# Recognition of an Ada2 SWIRM domain by a helical minibinder

A lone tryptophan sits in a loop near the end of the SWIRM domain of *Candida albicans* transcriptional adapter 2 (Ada2), beside a helical surface of mixed hydrophobic and charged residues. This site is the target of a 69-residue minibinder. All structures and changes in binding described here come from computation, not experiment.

Target sequence: SKSTTARAPLDISHAADFELLSAEEKQLCATLRILPKPYLAIKNQLMREAVKNNGVLKKKDARQALKIDVNKASKIYEFFVHMGWCSQG

Starting binder: MTTKEKLIGITIALLPILKQRLEIVERKAESKGLSDKEIVEEVAKVGKEVAEVGKEALENLRKEVKAAQ

Here is the predicted structure of the unmutated complex.
Amino acid sequence: SKSTTARAPLDISHAADFELLSAEEKQLCATLRILPKPYLAIKNQLMREAVKNNGVLKKKDARQALKIDVNKASKIYEFFVHMGWCSQG
Amino acid sequence: MTTKEKLIGITIALLPILKQRLEIVERKAESKGLSDKEIVEEVAKVGKEVAEVGKEALENLRKEVKAAQ
């Protein structure tokens, strides 16, 4: 039954640094149930990694670099590619 | 990929970082009512942070070039 009720967004509107997120990032964090501060740290880490590789980031490397659930890491990676913040490898 | 192509790629890849960090400054300024002086300070911090990311990427490239010789 938990699988059928999963994906209800977490209310993150009162968390620290919520106001620093774009609308799209607020939706992502709420959906993945990740707080804004940890998300911003993830963002900085992935974008720095992409710069080292000429703007390219492989999903495998993003999943290995992030110490979070691999499914959440994959969705953050896909979001970054969609937003144009890195190119998929 | 040539060294020239990698340098251009690194430089282009810094642009999304700069943009994203400046958008955060904008949202922070709006949320906290930052003064002009505080905004200048926040933008200067972004410049320093982006420069540091660039320096790290360039050092990695320098090591790759040296290892290939």
């Amino acid at each position: 039954s938990k699988s059928t009720t999963a994906r209800a967004p977490l209310d993150i509107s009162h968390a620290a640094d919520f106001e620093l997120l774009s609308a799209e990032e607020k939706q992502l964090c709420a959906t993945l149930r990740i707080l804004p501060k940890p998300y911003l740290a993830i963002k900085n880490q992935l974008m720095r990694e992409a710069v080292k590789n000429n703007g390219v980031l492989k999903k495998k490397d993003a999943r290995q670099a992030l110490k979070i659930d691999v499914n959440k890491a994959s969705k953050i990676y896909e979001f970054f590619v969609h937003m144009g913040w890195c190119s998929q490898g | 990929m040539t060294t020239k192509e990698k340098l251009i790629g690194i430089t282009i890849a810094l642009l999304p970082i700069l943009k994203q960090r400046l958008e955060i400054v904008e949202r922070k300024a709006e949320s906290k009512g930052l003064s002009d002086k505080e905004i200048v300070e926040e933008v200067a911090k972004v410049g320093k942070e982006v420069a540091e990311v660039g320096k790290e990427a360039l050092e990695n490239l320098r090591k790759e070039v040296k290892a290939a010789q």

The binder's first helix runs along the site from the target's Asn54 to its Glu19, while the second helix faces the target's Arg48 and Val51. Each mutant is made from the template, the best design so far. Mutated residues belong to the binder, on its first helix unless noted, and the partners they touch belong to the target.

## 1. Arg21 to Gln, Glu56 to Tyr

Arg21 grazes Asn44, and Glu56, on the second helix, forms a salt bridge with Arg48. In this mutant, interaction is predicted to be disfavoured. Gln21 still grazes Asn44, while Tyr56 rests against Arg48 without balancing its charge, a possible cause.

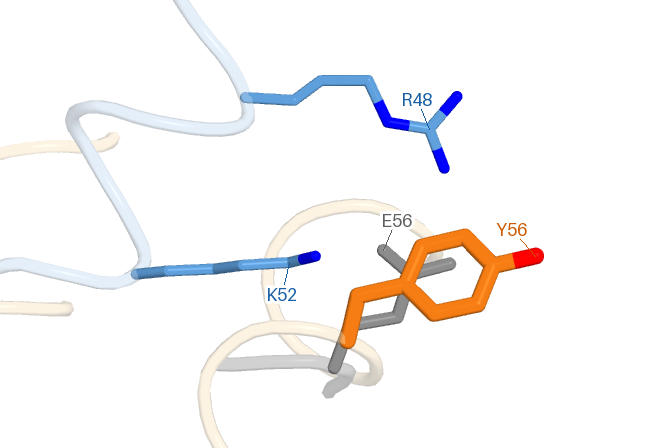
Glu56 to Tyr, with the old side chain gray, the new one orange and the target's Arg48 and Lys52 blue. Throughout, dashed lines are the polar contacts of just the one model drawn; the text follows the consensus of the predictions, so the two can differ.

## 2. Gln20 to Glu, Lys32 to Arg

Gln20 hydrogen-bonds to Lys43 and lies against Met47 and Trp85; Lys32 scarcely reaches Glu19. The computed consequence is that binding improves, and this mutant becomes the template. Glu20 forms a salt bridge with Lys43 and a hydrogen bond to Trp85, and Arg32 pairs with both Asp17 and Glu19. Together these attractions probably outweigh Glu20's closeness to the target's acidic Glu25.

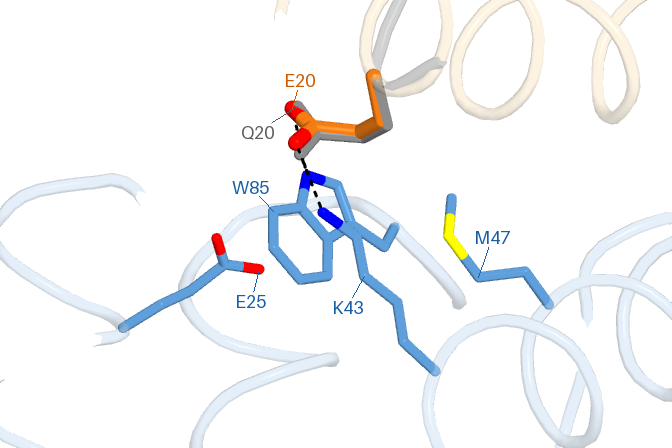
Gln20 to Glu among the target's Glu25, Lys43, Met47 and Trp85.

## 3. Ile17 to Trp, Arg32 to Trp

Ile17 touches Met47 and Val51, and Arg32 bridges Asp17 and Glu19. The mutations leave predicted binding about as it is, and the template stays. Trp17 hydrogen-bonds to Asn44 and lies along Met47 and Arg48; Trp32 hydrogen-bonds to Glu19 and meets Leu20. The added surface may offset the lost salt bridges.

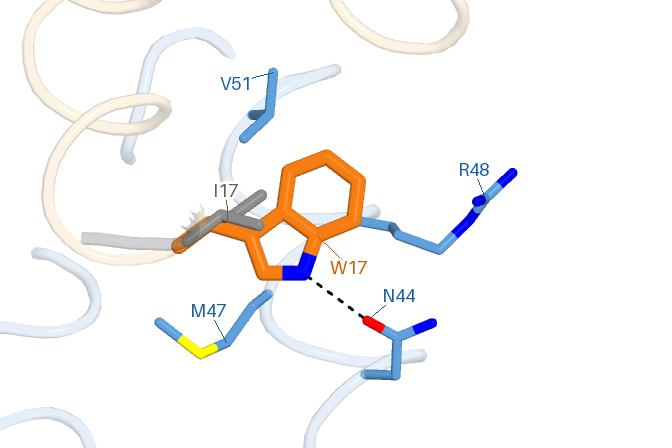
Ile17 to Trp beside the target's Asn44, Met47, Arg48 and Val51.

## 4. Gly9 to Asn, Arg27 to Trp, Val53 to Phe

Gly9 skims Asn54 and Gly55. Arg27 lies along Leu20, Leu21 and Ser22, hydrogen-bonding to the Leu20 backbone, and second-helix Val53 touches Arg48 and Val51. The prediction is much weaker binding than the template's. Asn9 meets Asn54, but Trp27 keeps only Ser22 and Phe53 only Arg48. The rigid rings probably fit these surfaces poorly.

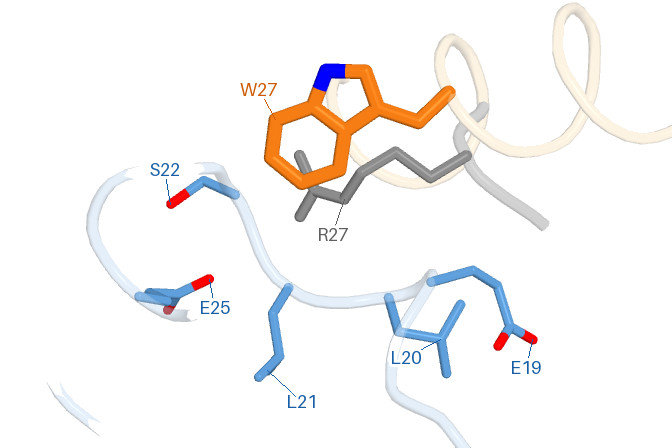
Arg27 to Trp near the target's Leu20, Leu21 and Ser22.

## 5. Ile17 to Met, Ile24 to Thr

Ile17 rests on Met47 and Val51, and Ile24 on Leu20. In modelled binding, the mutant is an improvement, and both mutations are carried forward. Thr24 still touches Leu20, while Met17 only brushes Met47, Arg48 and Val51. These contacts do not explain the gain.

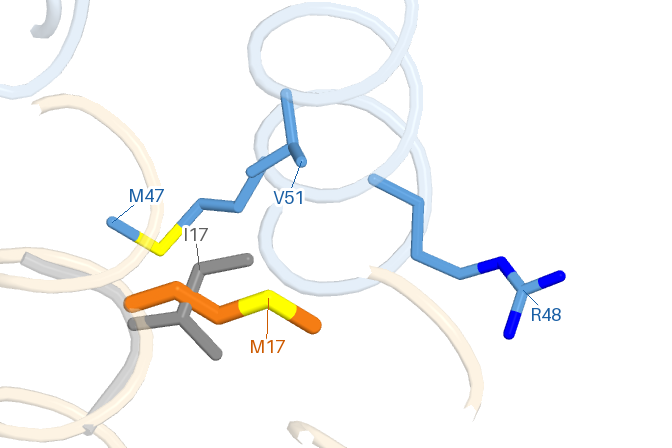
Ile17 to Met beside the target's Met47, Arg48 and Val51.

## 6. Lys6 to Tyr, Glu20 to Met, Arg27 to Gln

Lys6 touches Asn54, Glu20 pairs with Lys43, and Arg27 holds the Leu20 backbone. With these mutations, interaction is expected to be strongly disfavoured. No reliable bound arrangement emerges, so the new contacts are unknown. Removing two polar anchors at once is a plausible cause.

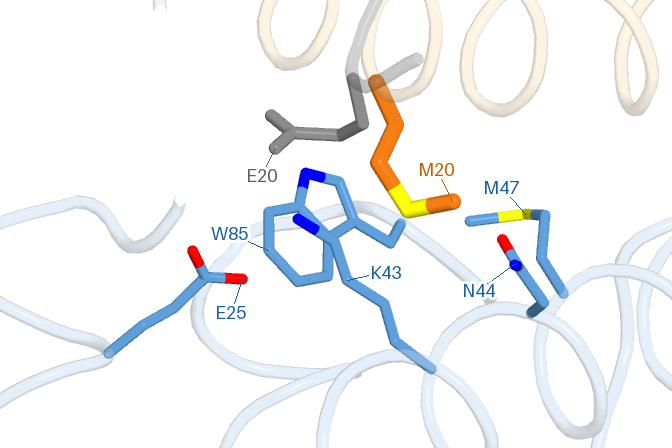
Glu20 to Met with the target's Lys43, Met47 and Trp85.

## 7. Gly9 to Arg, Pro16 to Lys, Glu20 to Asp

Gly9 skims Asn54, Pro16 leans on Trp85, and Glu20 engages Lys43, Met47 and Trp85. Predicted binding improves, giving a new template. Arg9 reaches Asn54, Lys16 hydrogen-bonds to the Gly84 backbone, and Asp20 keeps the salt bridge but loses the hydrogen bond to Trp85. Replacing proline, which strains helices and donates no hydrogen bond, may contribute.

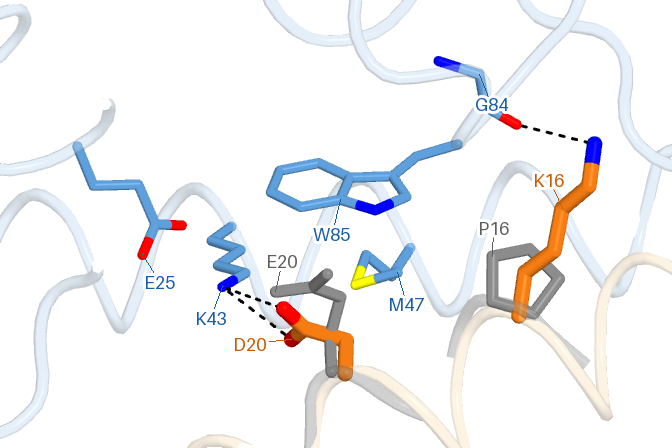
Glu20 to Asp and Pro16 to Lys near the target's Lys43, Gly84 and Trp85.

## 8. Arg9 to Gly, Lys16 to Asn, Asp20 to Glu

Arg9 contacts Asn54, Lys16 bonds to Gly84, and Asp20 pairs with Lys43. The mutations strengthen computed binding and enter the template. Gly9 and Glu20 return, so the design differs from mutant 5 only in having Asn16 for proline. Asn16 both hydrogen-bonds to the Gly84 backbone and rests on Trp85, a combination that probably accounts for the advance over that design.

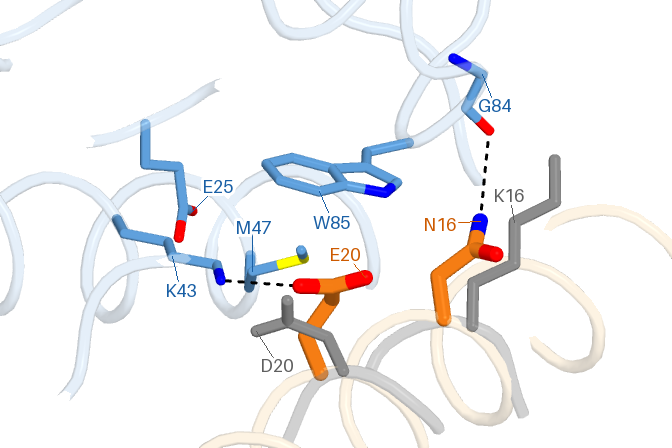
Asp20 to Glu and Lys16 to Asn near the target's Lys43, Gly84 and Trp85.

## 9. Lys6 to Thr, Asn16 to Phe, Arg32 to Phe

Lys6 touches Asn54, Asn16 holds Gly84 and Trp85, and Arg32 bridges Asp17 and Glu19. Binding is predicted to be greatly weakened. Thr6 retains Asn54, but Phe16 only grazes Met47 and Gly84, and Phe32 simply leans on Glu19. Nonpolar rings cannot replace the hydrogen bond and salt bridges, which likely explains the loss.

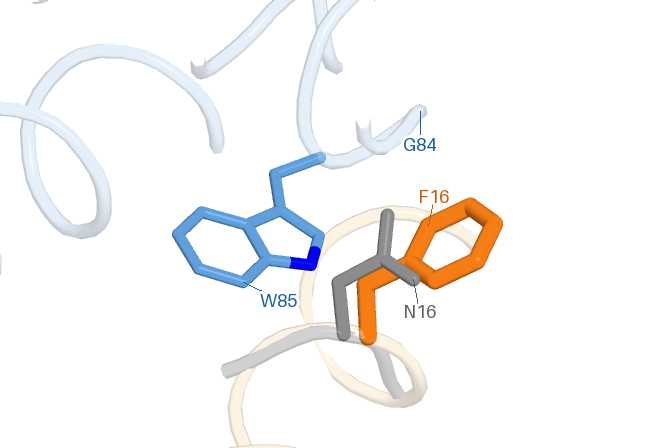
Asn16 to Phe beside the target's Gly84 and Trp85.

## 10. Ile12 to Thr, Arg21 to Gln

Ile12 has no lasting partner, and Arg21 now hydrogen-bonds to Asn44. For predicted binding this is neither a gain nor a loss, and the template stays. Thr12 remains off the interface and Gln21 merely brushes Asn44. The binder's Glu49 picks up a hydrogen bond to Asn44, perhaps compensating.

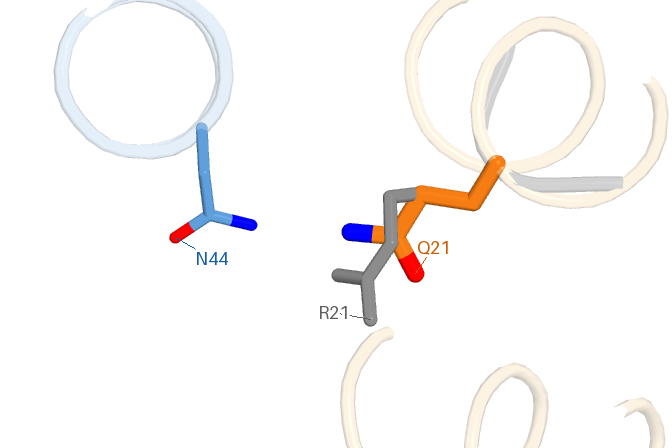
Arg21 to Gln beside the target's Asn44.

## 11. Ala13 to Trp, Glu20 to Leu, Glu49 to Tyr

Ala13 nestles against Ala50 and Val51, Glu20 pairs with Lys43, and second-helix Glu49 pairs with Arg48. In this mutant, the modelled interaction is strongly disfavoured. Trp13 spreads onto Met47 and Gly55 and bonds to the Trp85 backbone, but the new leucine keeps only Trp85, and Tyr49 hardly reaches Arg48. The extra bulk apparently cannot repay the lost salt bridges, and may itself crowd the interface.

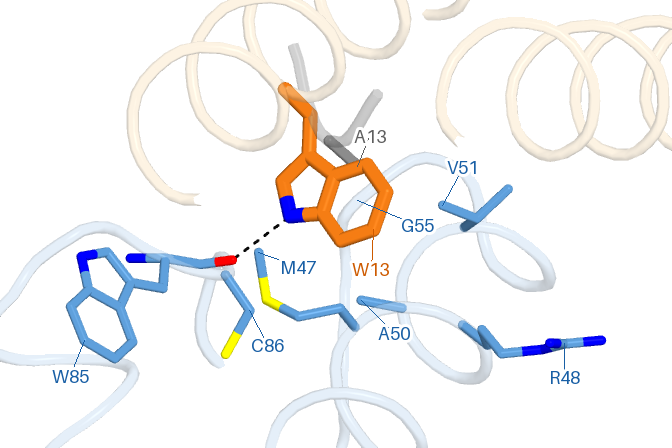
Ala13 to Trp among the target's Met47, Ala50, Val51, Gly55 and Trp85.

## 12. Ile10 to Ala, Met17 to Tyr, Ser31 to His

Ile10 touches Asn54, Met17 lies on Met47, and Ser31 meets Glu19. Computed binding holds roughly steady, and the mutations are not adopted. Ala10 largely withdraws, His31 keeps Glu19, and Tyr17 hydrogen-bonds to Asn44 while lying along Met47 and Arg48. Gains and losses may cancel.

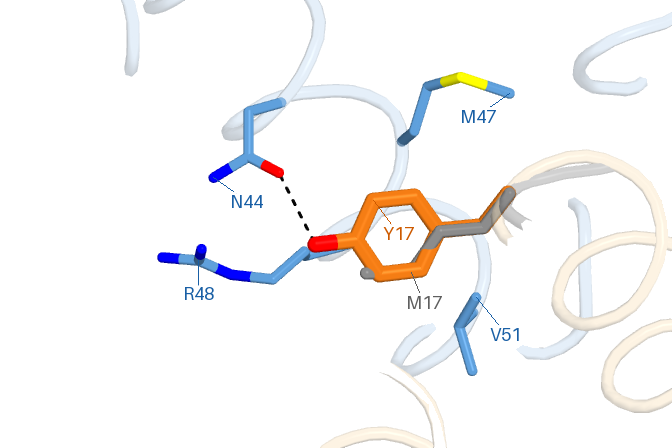
Met17 to Tyr beside the target's Asn44, Met47, Arg48 and Val51.

## 13. Lys6 to Thr, Glu20 to Gly, Thr24 to Met

Lys6 meets Asn54, Glu20 engages Lys43, Met47 and Trp85, and Thr24 touches Leu20. The mutations sharply weaken predicted binding. Thr6 keeps its partner and Met24 adds Leu40, but Gly20 makes no sustained contact. The emptied position, together with glycine's tendency to loosen helices, is a likely contributor.

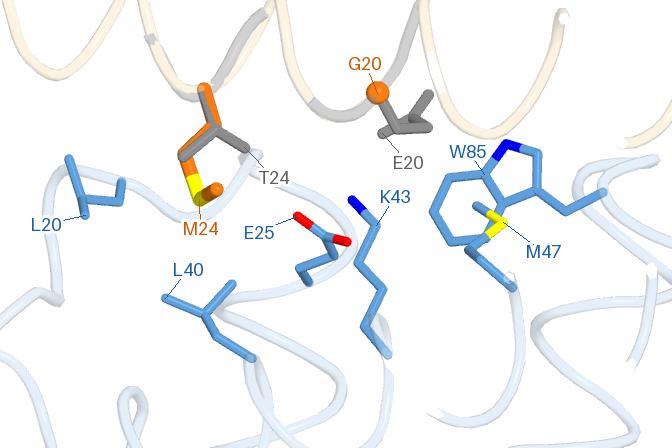
Glu20 to Gly and Thr24 to Met with the target's Leu20, Leu40, Lys43, Met47 and Trp85.

## 14. Asn16 to Lys, Glu20 to Ser, Arg32 to Lys

Asn16 holds Gly84 and Trp85, Glu20 pairs with Lys43, and Arg32 spans Asp17 and Glu19. The prediction is weaker binding than the template's. Lys16 keeps both partners, but Ser20 offers Lys43 only a hydrogen bond, and Lys32 pairs with Glu19 alone. Reduced charge pairing is a probable reason.

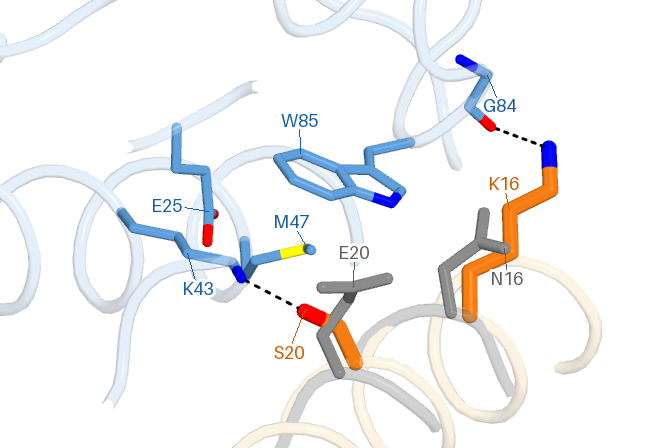
Glu20 to Ser and Asn16 to Lys near the target's Lys43, Gly84 and Trp85.

## 15. Gly9 to Lys, Glu20 to Asp, Arg32 to Lys

Gly9 skims Asn54, Glu20 engages Lys43, Met47 and Trp85, and Arg32 spans Asp17 and Glu19. In expected binding, the mutant is a step backward. Lys9 makes only glancing contact, Asp20 keeps its salt bridge but leaves Trp85, and Lys32 loses Asp17. Since Asp20 also appears in the favoured mutant 7, it may not be the main cause.

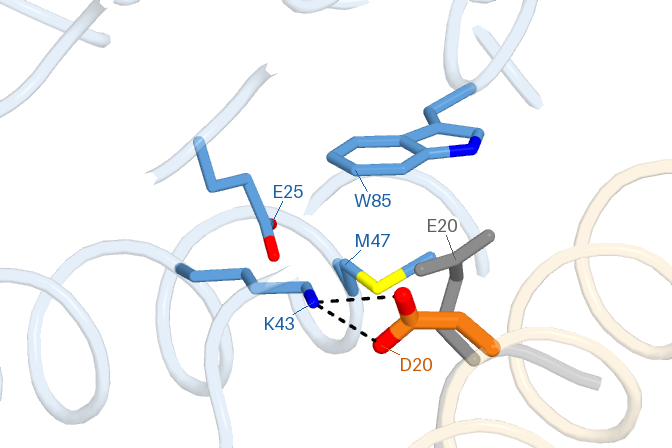
Glu20 to Asp among the target's Glu25, Lys43, Met47 and Trp85.

## 16. Ile12 to Thr, Asn16 to Pro

Ile12 has no regular partner, while Asn16 holds Gly84 and Trp85. With these mutations, interaction is predicted to be disfavoured. Pro16 touches Trp85 but loses the hydrogen bond to Gly84. Thr12 again stays off the interface and is tolerated in mutant 10, so proline is the likelier cause.

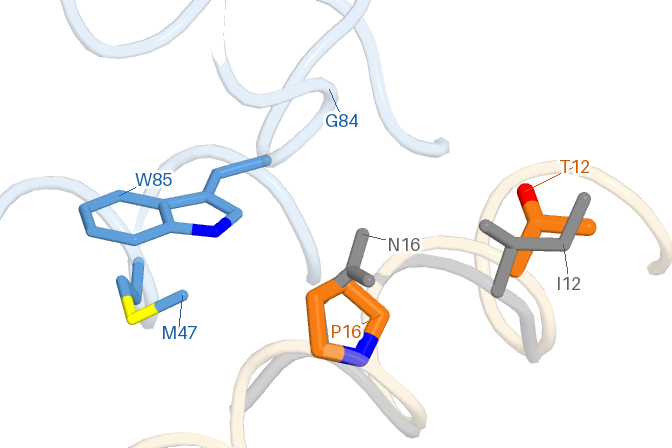
Asn16 to Pro and Ile12 to Thr with the target's Met47, Gly84 and Trp85.

## What the target asks of a binder

Mutant 8 is the best design overall, with a confidently modelled interface and far better predicted binding than the start. It carries Pro16 to Asn, Ile17 to Met, Gln20 to Glu, Ile24 to Thr and Lys32 to Arg.

Final binder: MTTKEKLIGITIALLNMLKERLETVERKAESRGLSDKEIVEEVAKVGKEVAEVGKEALENLRKEVKAAQ

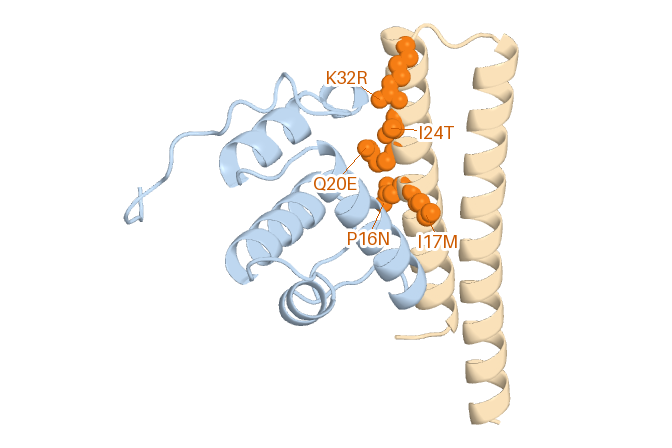
The final complex, with the target pale blue, the binder pale orange and side chains that differ from the start as orange spheres.

The predictions favour polar anchors along the binder's first helix. Position 16 suits a hydrogen-bond donor, preferably asparagine, for the target's Gly84 backbone, and position 20 suits glutamate, which pairs with Lys43 while lying against Met47 and Trp85. Arginine is favoured at 27, for the target's Leu20 backbone, and at 32, for its Asp17 and Glu19. Alongside these, the binder's aliphatic Ala13, Leu14 and Val53 cover the target's Val51, and its Glu49 pairs with Arg48. Position 17 appears to accept varied bulky side chains over Met47.

The predictions argue against proline at 16, an uncharged residue at 20, and aromatic rings that displace polar anchors without making new hydrogen bonds. Because the mutations come in groups, most of these single-position preferences remain inferences.